Target, a bacterial nucleoside 2-deoxyribosyltransferase: MYFQIIMPVGSNPDAVRKQAMIQGITEFTAIKPHFPRYATEDPVFNLQATLQNLKGASFVLADLSLERPSCYYELGLAEALGKPVYLIAEESTDIHQTASRRLVRFYRGDEEFKNLITKILAEGVGSWENS

Starting nanobody (VHH): QVQLQESGGGLVQAGGSLRLSCAASGSIFDIYFMGWYRQAPGKLRELVAAIIKGGLTAYADSVKGRFTISRDNAKNTVYLQMNSLKAEDTAVYYCNAFLRVGDEPSLYWGQGTQVTVSS

Folding the sequences together gives this model.
């Protein structure tokens, strides 16, 4: 059981720290984060793998910070597949056109980030049906 | 076999308090997560409060400062202390738990307990 993360990883000094905070929070939940791959690991975008990862995810968490076109592209795929999506961004981030644009939740700093991740995990778990 | 049993619901006047309990029974190896959710007629089920293994808690904005979630690990029981109750808190309250009895964790839901806040 996992949730898919969409976030900026390339040219992002915060990527490792944010991933570590998510991993630390989820360590005790048995709900596994699925992080995006770095371009240095797989420089060719793989649409089939991306779709399979989105289809298998219980929900999707998208951090729209840094306004990356690739993050919006993957978010659009998740929305088209009908996945539950949770949108976050650093305070002052401009949010571009998306189906769930008005539902974006902003955070400032690591403490707000961690509190928001914890809340989203609880909401995502609450949307699962027993079976 | 796991069962979650909610208790403590009922009728209360606005401004009053209730304490909900949810006891998990069965041959439980580990509990990762316990939460309270509520559903009012004609509305979607929403998060009220949750507690994660390791002590992290989450609250809906509408209840923050009024409700407190806690857990008794010895009894596999989660509590929701609800203070300063309002008419808009009227709902069926459901407990859930993400827990393991064998190799894989599963999500379990309680039957629900009615909370009615009269003005």
């Amino acid at each position: 059981m996992y949730f898919q993360i969409i976030m900026p990883v390339g040219s992002n000094p915060d990527a490792v720290r944010k991933q570590a905070m998510i991993q630390g929070i989820t360590e005790f939940t048995a709900i596994k984060p699925h992080f995006p791959r770095y371009a240095t690991e797989d420089p060719v975008f793989n649409l089939q793998a991306t779709l399979q990862n989105l289809k298998g995810a219980s929900f999707v968490l998208a951090d729209l910070s840094l306004e990356r076109p690739s993050c919006y592209y993957e978010l659009g795929l998740a929305e088209a597949l009908g996945k539950p999506v949770y949108l976050i961004a650093e305070e002052s981030t401009d949010i571009h056109q998306t189906a769930s644009r008005r539902l974006v939740r902003f955070y400032r700093g690591d403490e707000e980030f961690k509190n928001l991740i914890t809340k989203i995990l609880a909401e995502g778990v609450g949307s699962w049906e027993n079976s | 076999q796991v069962q979650l049993q909610e208790s403590g619901g009922g009728l209360v006047q606005a401004g009053g308090s209730l304490r909900l309990s949810c006891a998990a029974s069965g041959s439980i190896f580990d509990i990762y997560f316990m939460g309270w959710y509520r559903q009012a007629p004609g509305k979607l089920r929403e998060l009220v409060a949750a507690i994660i293994k390791g002590g992290l808690t989450a609250y809906a904005d509408s209840v923050k400062g009024r409700f407190t979630i806690s857990r008794d690990n010895a009894k596999n029981t989660v509590y929701l202390q609800m203070n300063s109750l309002k008419a808009e808190d009227t709902a069926v309250y459901y407990c859930n738990a993400f827990l393991r009895v064998g190799d894989e964790p599963s999500l379990y839901w309680g039957q629900g307990t009615q909370v009615t806040v009269s003005s």

The site joins two stretches of the target, Ile25 to Ile31 and the largely helical Thr118 to Trp128, along with Met1. The nanobody covers this mostly nonpolar surface with its three CDRs and part of its framework. Numbering is sequential along each chain and follows no antibody scheme. None of these nanobodies has been made or assayed, so every structure and outcome is a prediction.

The first candidate carries p.Tyr59Thr in CDR2, where the tyrosine only grazes target Lys119. It ranks far worse than the starting design, which stays the baseline. The variant cannot be placed reliably on the target. So slight a contact hardly explains the loss, and the ring may instead support the nanobody's own structure.

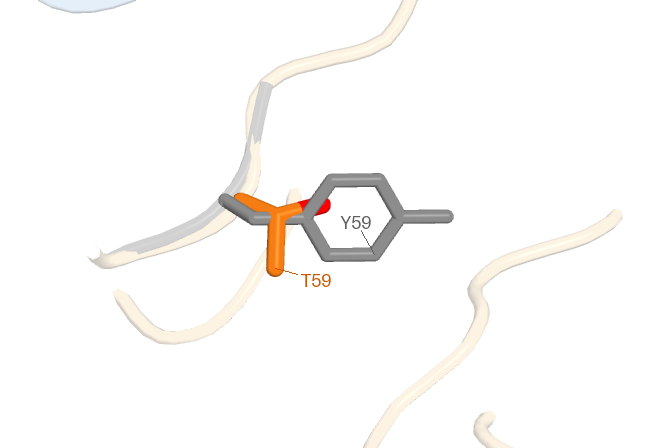
The p.Tyr59Thr change laid onto the baseline's pose, with the old side chain gray, the new one orange and target residues (none close enough here) blue. Here and below, any dashes link polar atoms that lie close in one sampled model; the text goes by what most predictions agree on, which may be fewer bonds.

At the same position, p.Tyr59Ser replaces the ring that brushes target Lys119 with a still smaller side chain. Computed binding goes down sharply, and the bound position is uncertain. Serine and threonine both keep a hydroxyl, which suggests that the ring is what they lack.

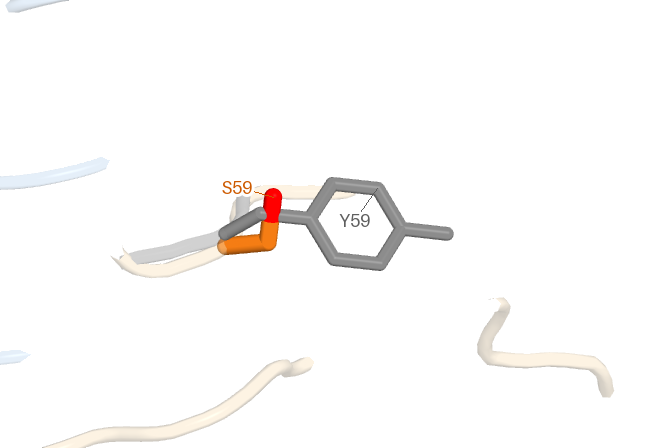
The p.Tyr59Ser change on the baseline's pose, with no target residue near enough to draw.

In CDR3, p.Phe98Ala removes a ring that rests against target Met1, Thr29, Ala30 and Ile31. The change is predicted to be harmful. No dependable complex emerges, probably because a methyl group cannot fill the space against this loop.

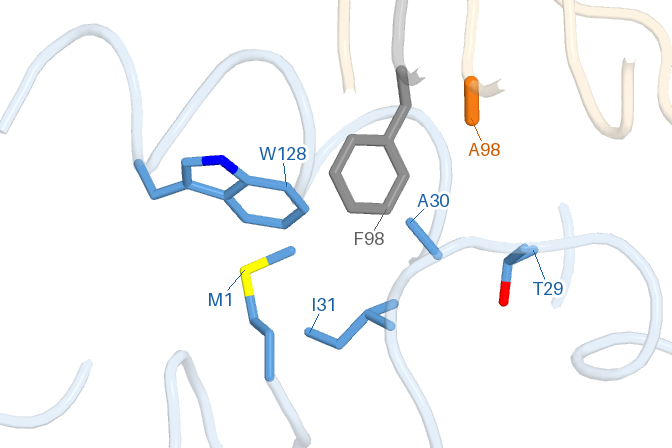
The p.Phe98Ala change with target Met1, Thr29, Ala30, Ile31 and Trp128.

In CDR1, p.Tyr32Thr shortens a side chain lying across target Phe28, Thr29 and Ala30. This candidate ranks better and becomes the baseline. Thr32 keeps only the contact with target Phe28. Binder Tyr37 now packs against target Ala122, while binder Phe98 leaves target Met1 and gains Val125. A smaller residue here may let the nanobody settle toward the helix.

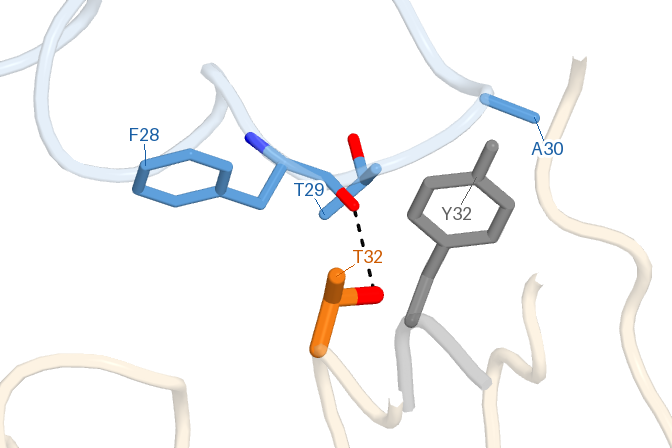
The p.Tyr32Thr change beside target Phe28, Thr29 and Ala30.

The pair p.Ala58Met + p.Phe98Asp alters an alanine touching target Thr118 and Lys119 and a ring touching target Ala30, Ile31 and Val125. The result is expected to be a much weaker binder. It has no trustworthy bound arrangement. Methionine could crowd the helix and aspartate could bury a charge among nonpolar groups, but their effects cannot be separated.

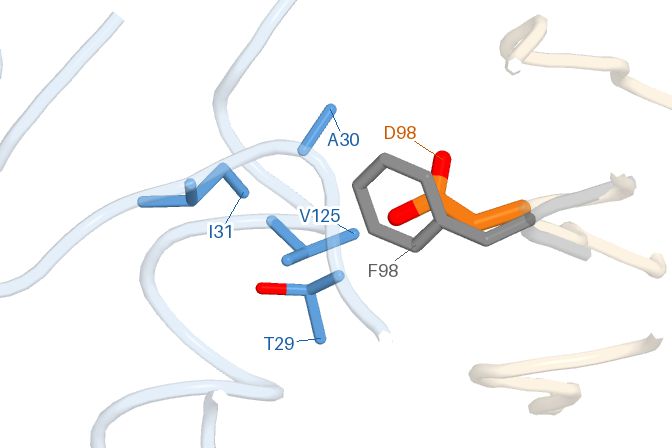
The p.Phe98Asp change on the baseline's pose, with target Thr29, Ala30, Ile31 and Val125.

With p.Thr32Phe, an aromatic ring replaces the threonine next to target Phe28. This is predicted to weaken binding greatly, and the placement becomes unreliable. Since tyrosine also ranks below threonine here, a large ring seems to fit poorly beside the target loop.

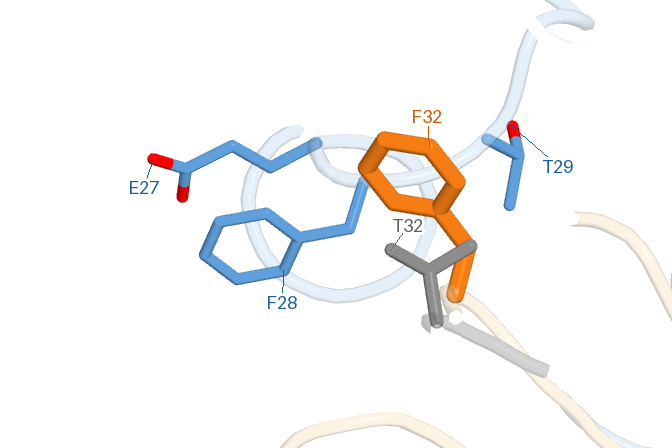
The p.Thr32Phe change on the baseline's pose, with target Glu27, Phe28 and Thr29.

In p.Leu56Tyr + p.Phe98Leu, the outgoing leucine touches target Ile25, and the outgoing phenylalanine touches target Ala30, Ile31 and Val125. Computed binding goes up, and both changes are carried forward. Tyr56 spans target Gly24 and Ile25, and Leu98 keeps Ile31 and Val125, though binder Tyr37 loses its packing against target Ala122. Tyrosine may cover the helix surface that glycine leaves open, while leucine preserves a nonpolar fit. Either change could account for the gain.

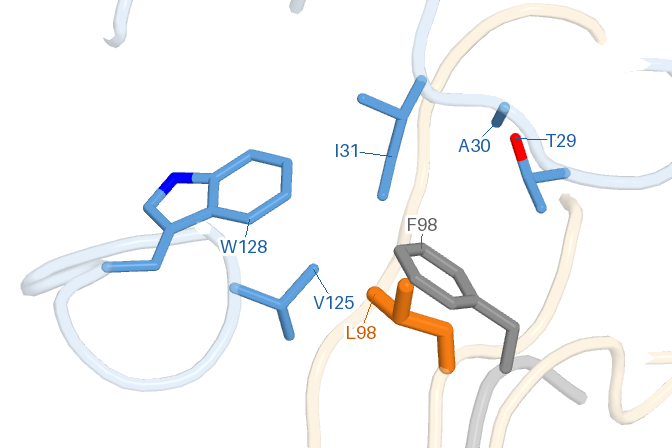
The p.Phe98Leu change among target Thr29, Ala30, Ile31, Val125 and Trp128.

The change p.Phe33Leu replaces a CDR1 ring that meets target Ala122 and Val125. It is predicted to be helpful and joins the baseline. Leu33 touches only Val125, so added contact does not explain the result. The smaller side chain may simply sit more comfortably against the helix.

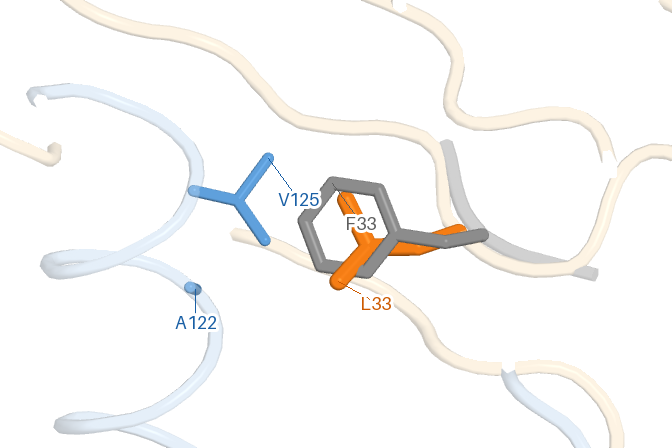
The p.Phe33Leu change facing target Ala122 and Val125.

Next, p.Tyr56Leu + p.Glu104Asp restores leucine where the tyrosine now touches target Ile25, and shortens a CDR3 glutamate with no lasting target contact. The pair ranks about level with the baseline and is not kept. Leu56 still meets Ile25, and target Ala30 gains a backbone hydrogen bond from binder Thr32 and packing from binder Leu98. Unless the changes offset each other, either side chain appears adequate at position 56.

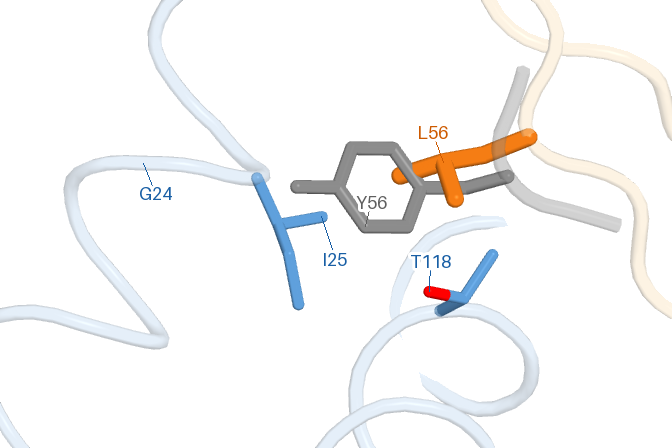
The p.Tyr56Leu change near target Gly24, Ile25 and Thr118.

The candidate p.Thr32Ile + p.Ala58Thr changes the threonine now against target Phe28 and Thr29 and the alanine against target Thr118 and Lys119. It ranks far worse, with no convincing complex. Both changes add bulk where room may be limited, and isoleucine also removes a hydroxyl, so neither can be blamed alone.

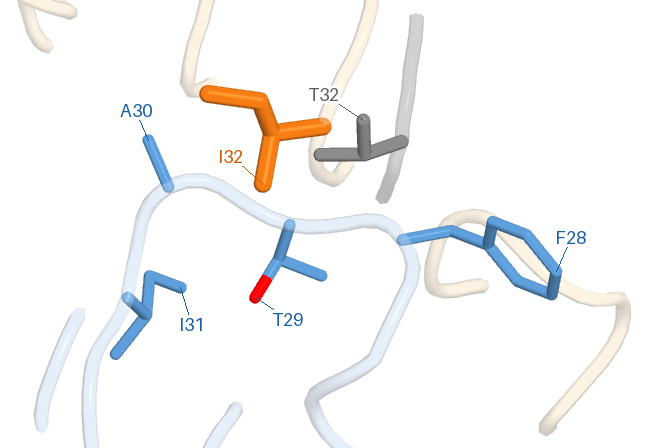
The p.Thr32Ile change on the baseline's pose, with target Phe28, Thr29, Ala30 and Ile31.

A charge reversal, p.Glu104Arg, affects a residue with no consistent partner on the target. It is predicted to be harmless but brings no gain, so the baseline keeps glutamate. Arginine finds no regular partner either, which suggests that charge matters little here.

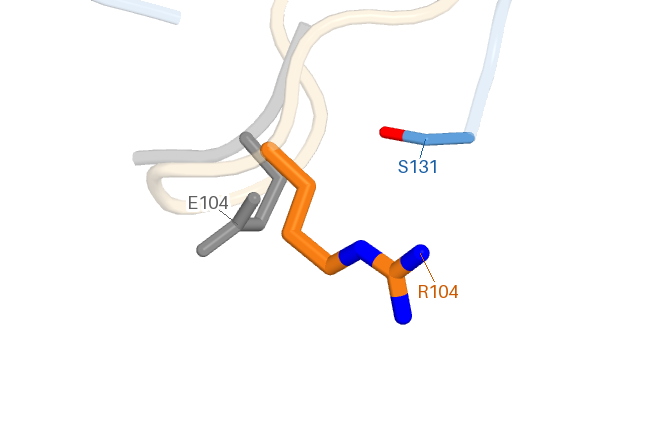
The p.Glu104Arg change with target Ser131.

The change p.Leu98Gly removes the side chain that leans on target Ile31. Computed binding goes down steeply. Gly98 makes no persistent contact, and binder Arg100 stops packing against target Ala30, although binder Thr32 gains a hydrogen bond to the backbone of target Phe28. As with alanine, lost nonpolar bulk is the likely cause, and glycine may also loosen CDR3.

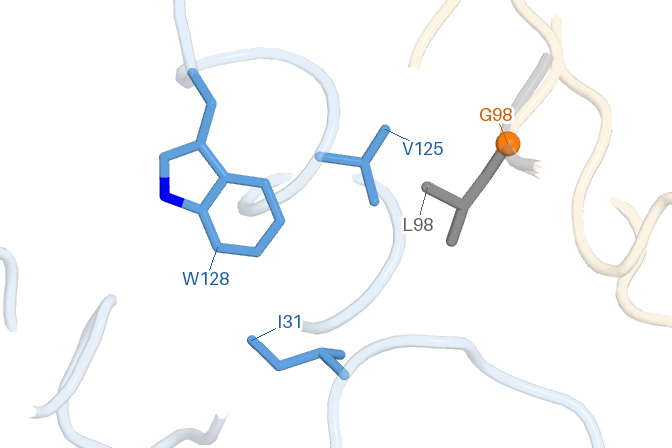
The p.Leu98Gly change beside target Ile31, Val125 and Trp128.

Two starting residues return in p.Thr32Tyr + p.Tyr56Leu, replacing the threonine on target Phe28 and Thr29 and the tyrosine on target Ile25. This candidate is expected to be a far weaker binder. Tyr32 contacts target Thr29 and Ala30, Leu56 keeps Ile25, and binder Arg100 loses its packing against Ala30. Tyr32 is the likelier cause, because it already ranks below threonine on its own and Leu56 is tolerated in another pair.

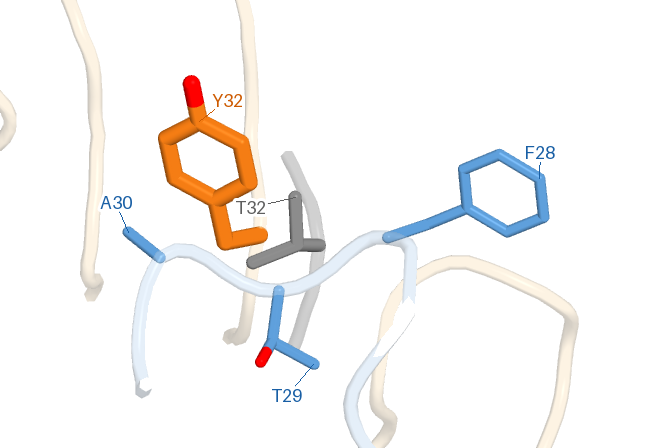
The p.Thr32Tyr change against target Phe28, Thr29 and Ala30.

In p.Ile52Leu + p.Leu99Val, the outgoing CDR2 isoleucine touches target Thr118 and Leu121, while the CDR3 leucine has no stable target contact. The pair is predicted to strengthen binding and becomes the baseline. Leu52 bridges target Thr29 and Thr118, and Val99 stays off the interface. Binder Thr32 gains a hydrogen bond to the backbone of target Ala30, and binder Leu98 adds target Ala30 and Val125. Different branching at position 52 may improve the seating, or Val99 may reshape CDR3 indirectly.

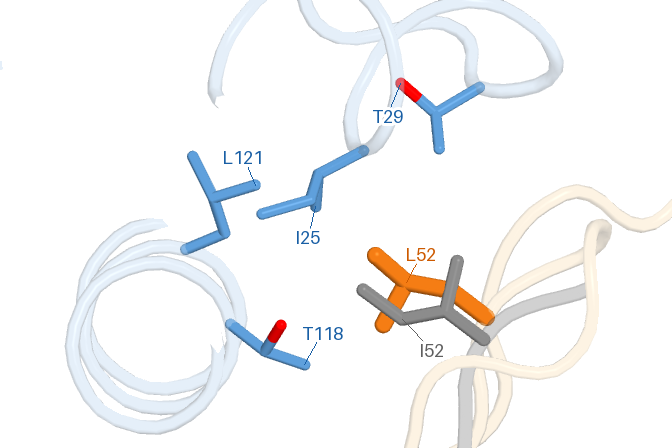
The p.Ile52Leu change among target Ile25, Thr29, Thr118 and Leu121.

With p.Arg100Tyr, a ring replaces an arginine that hydrogen-bonds to the backbone of target Thr29 and lies against Ala30. The change is predicted to be very harmful, leaving the binding geometry unresolved. A rigid ring probably cannot reproduce arginine's flexible reach to that backbone.

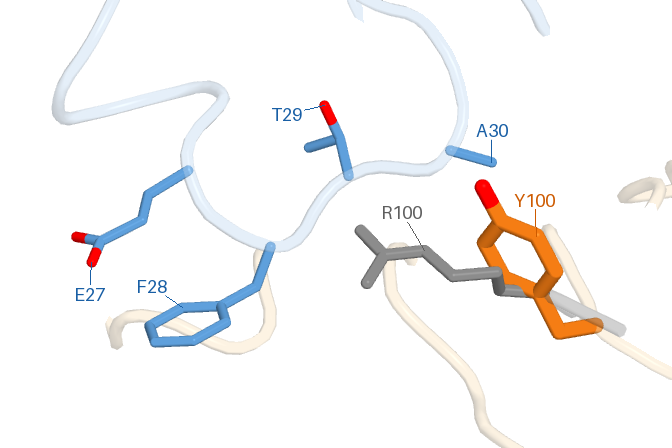
The p.Arg100Tyr change near target Glu27, Phe28, Thr29 and Ala30.

The change p.Leu52Glu puts an acid in place of the leucine between target Thr29 and Thr118. It ranks far worse and yields no reliable placement. Burying a carboxylate in this largely nonpolar spot would probably cost more in lost hydration than new hydrogen bonds could repay.

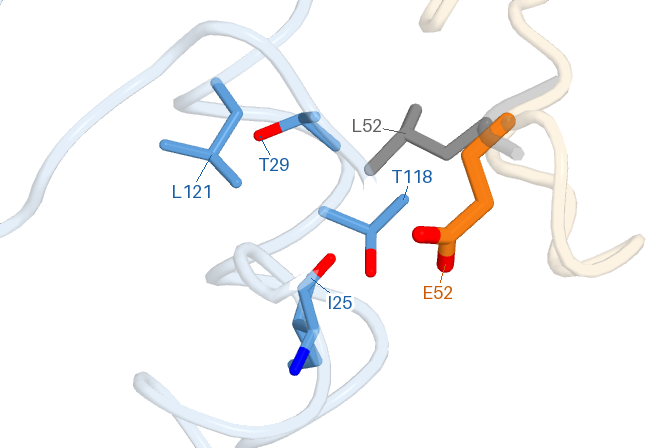
The p.Leu52Glu change on the baseline's pose, with target Ile25, Thr29, Thr118 and Leu121.

The best design overall carries p.Tyr32Thr + p.Phe33Leu + p.Ile52Leu + p.Leu56Tyr + p.Phe98Leu + p.Leu99Val. It ranks far better than the start, and its interface is predicted with confidence.

Final nanobody: QVQLQESGGGLVQAGGSLRLSCAASGSIFDITLMGWYRQAPGKLRELVAAILKGGYTAYADSVKGRFTISRDNAKNTVYLQMNSLKAEDTAVYYCNALVRVGDEPSLYWGQGTQVTVSS

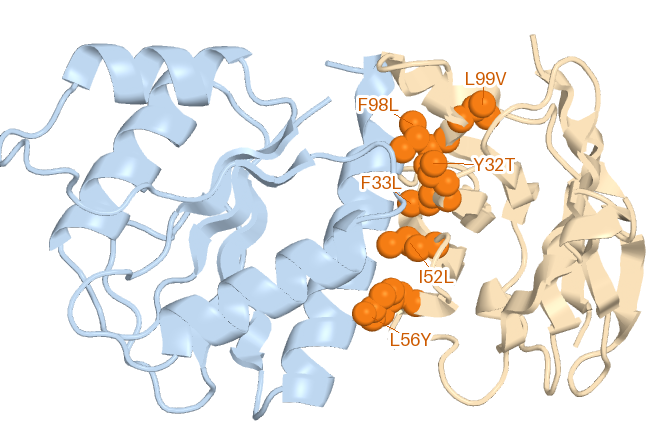
The final complex, with the target pale blue, the binder pale orange and side chains that differ from the start as orange spheres.

Against this target, the predictions favor medium-sized nonpolar side chains at the center of the interface. Binder Leu98 lies against target Ala30, Ile31, Val125 and Trp128, binder Leu33 against target Val125, and binder Leu52 between target Thr29 and Thr118. Of these leucines, only Leu33 is introduced on its own. Along the target loop, they favor a small Thr32 and a long Arg100, which hydrogen-bond to the backbone of target Ala30 and Thr29, respectively.

Around that center, the favored design keeps binder Ala58, Tyr59 and Asp61 at target Lys119, providing packing, a backbone hydrogen bond and a salt bridge. Binder Tyr37, Leu47, Leu107 and Trp109 also line the helical stretch, though no candidate varies them. Binder position 56 appears to accept tyrosine or leucine, and position 104 either charge. The predictions argue against rings at binder position 32, tiny side chains at 98, small replacements for Tyr59, tyrosine at 100 and an acid at 52. An acid at 98 and extra bulk at 58 also look unfavorable, though that evidence comes only from paired changes.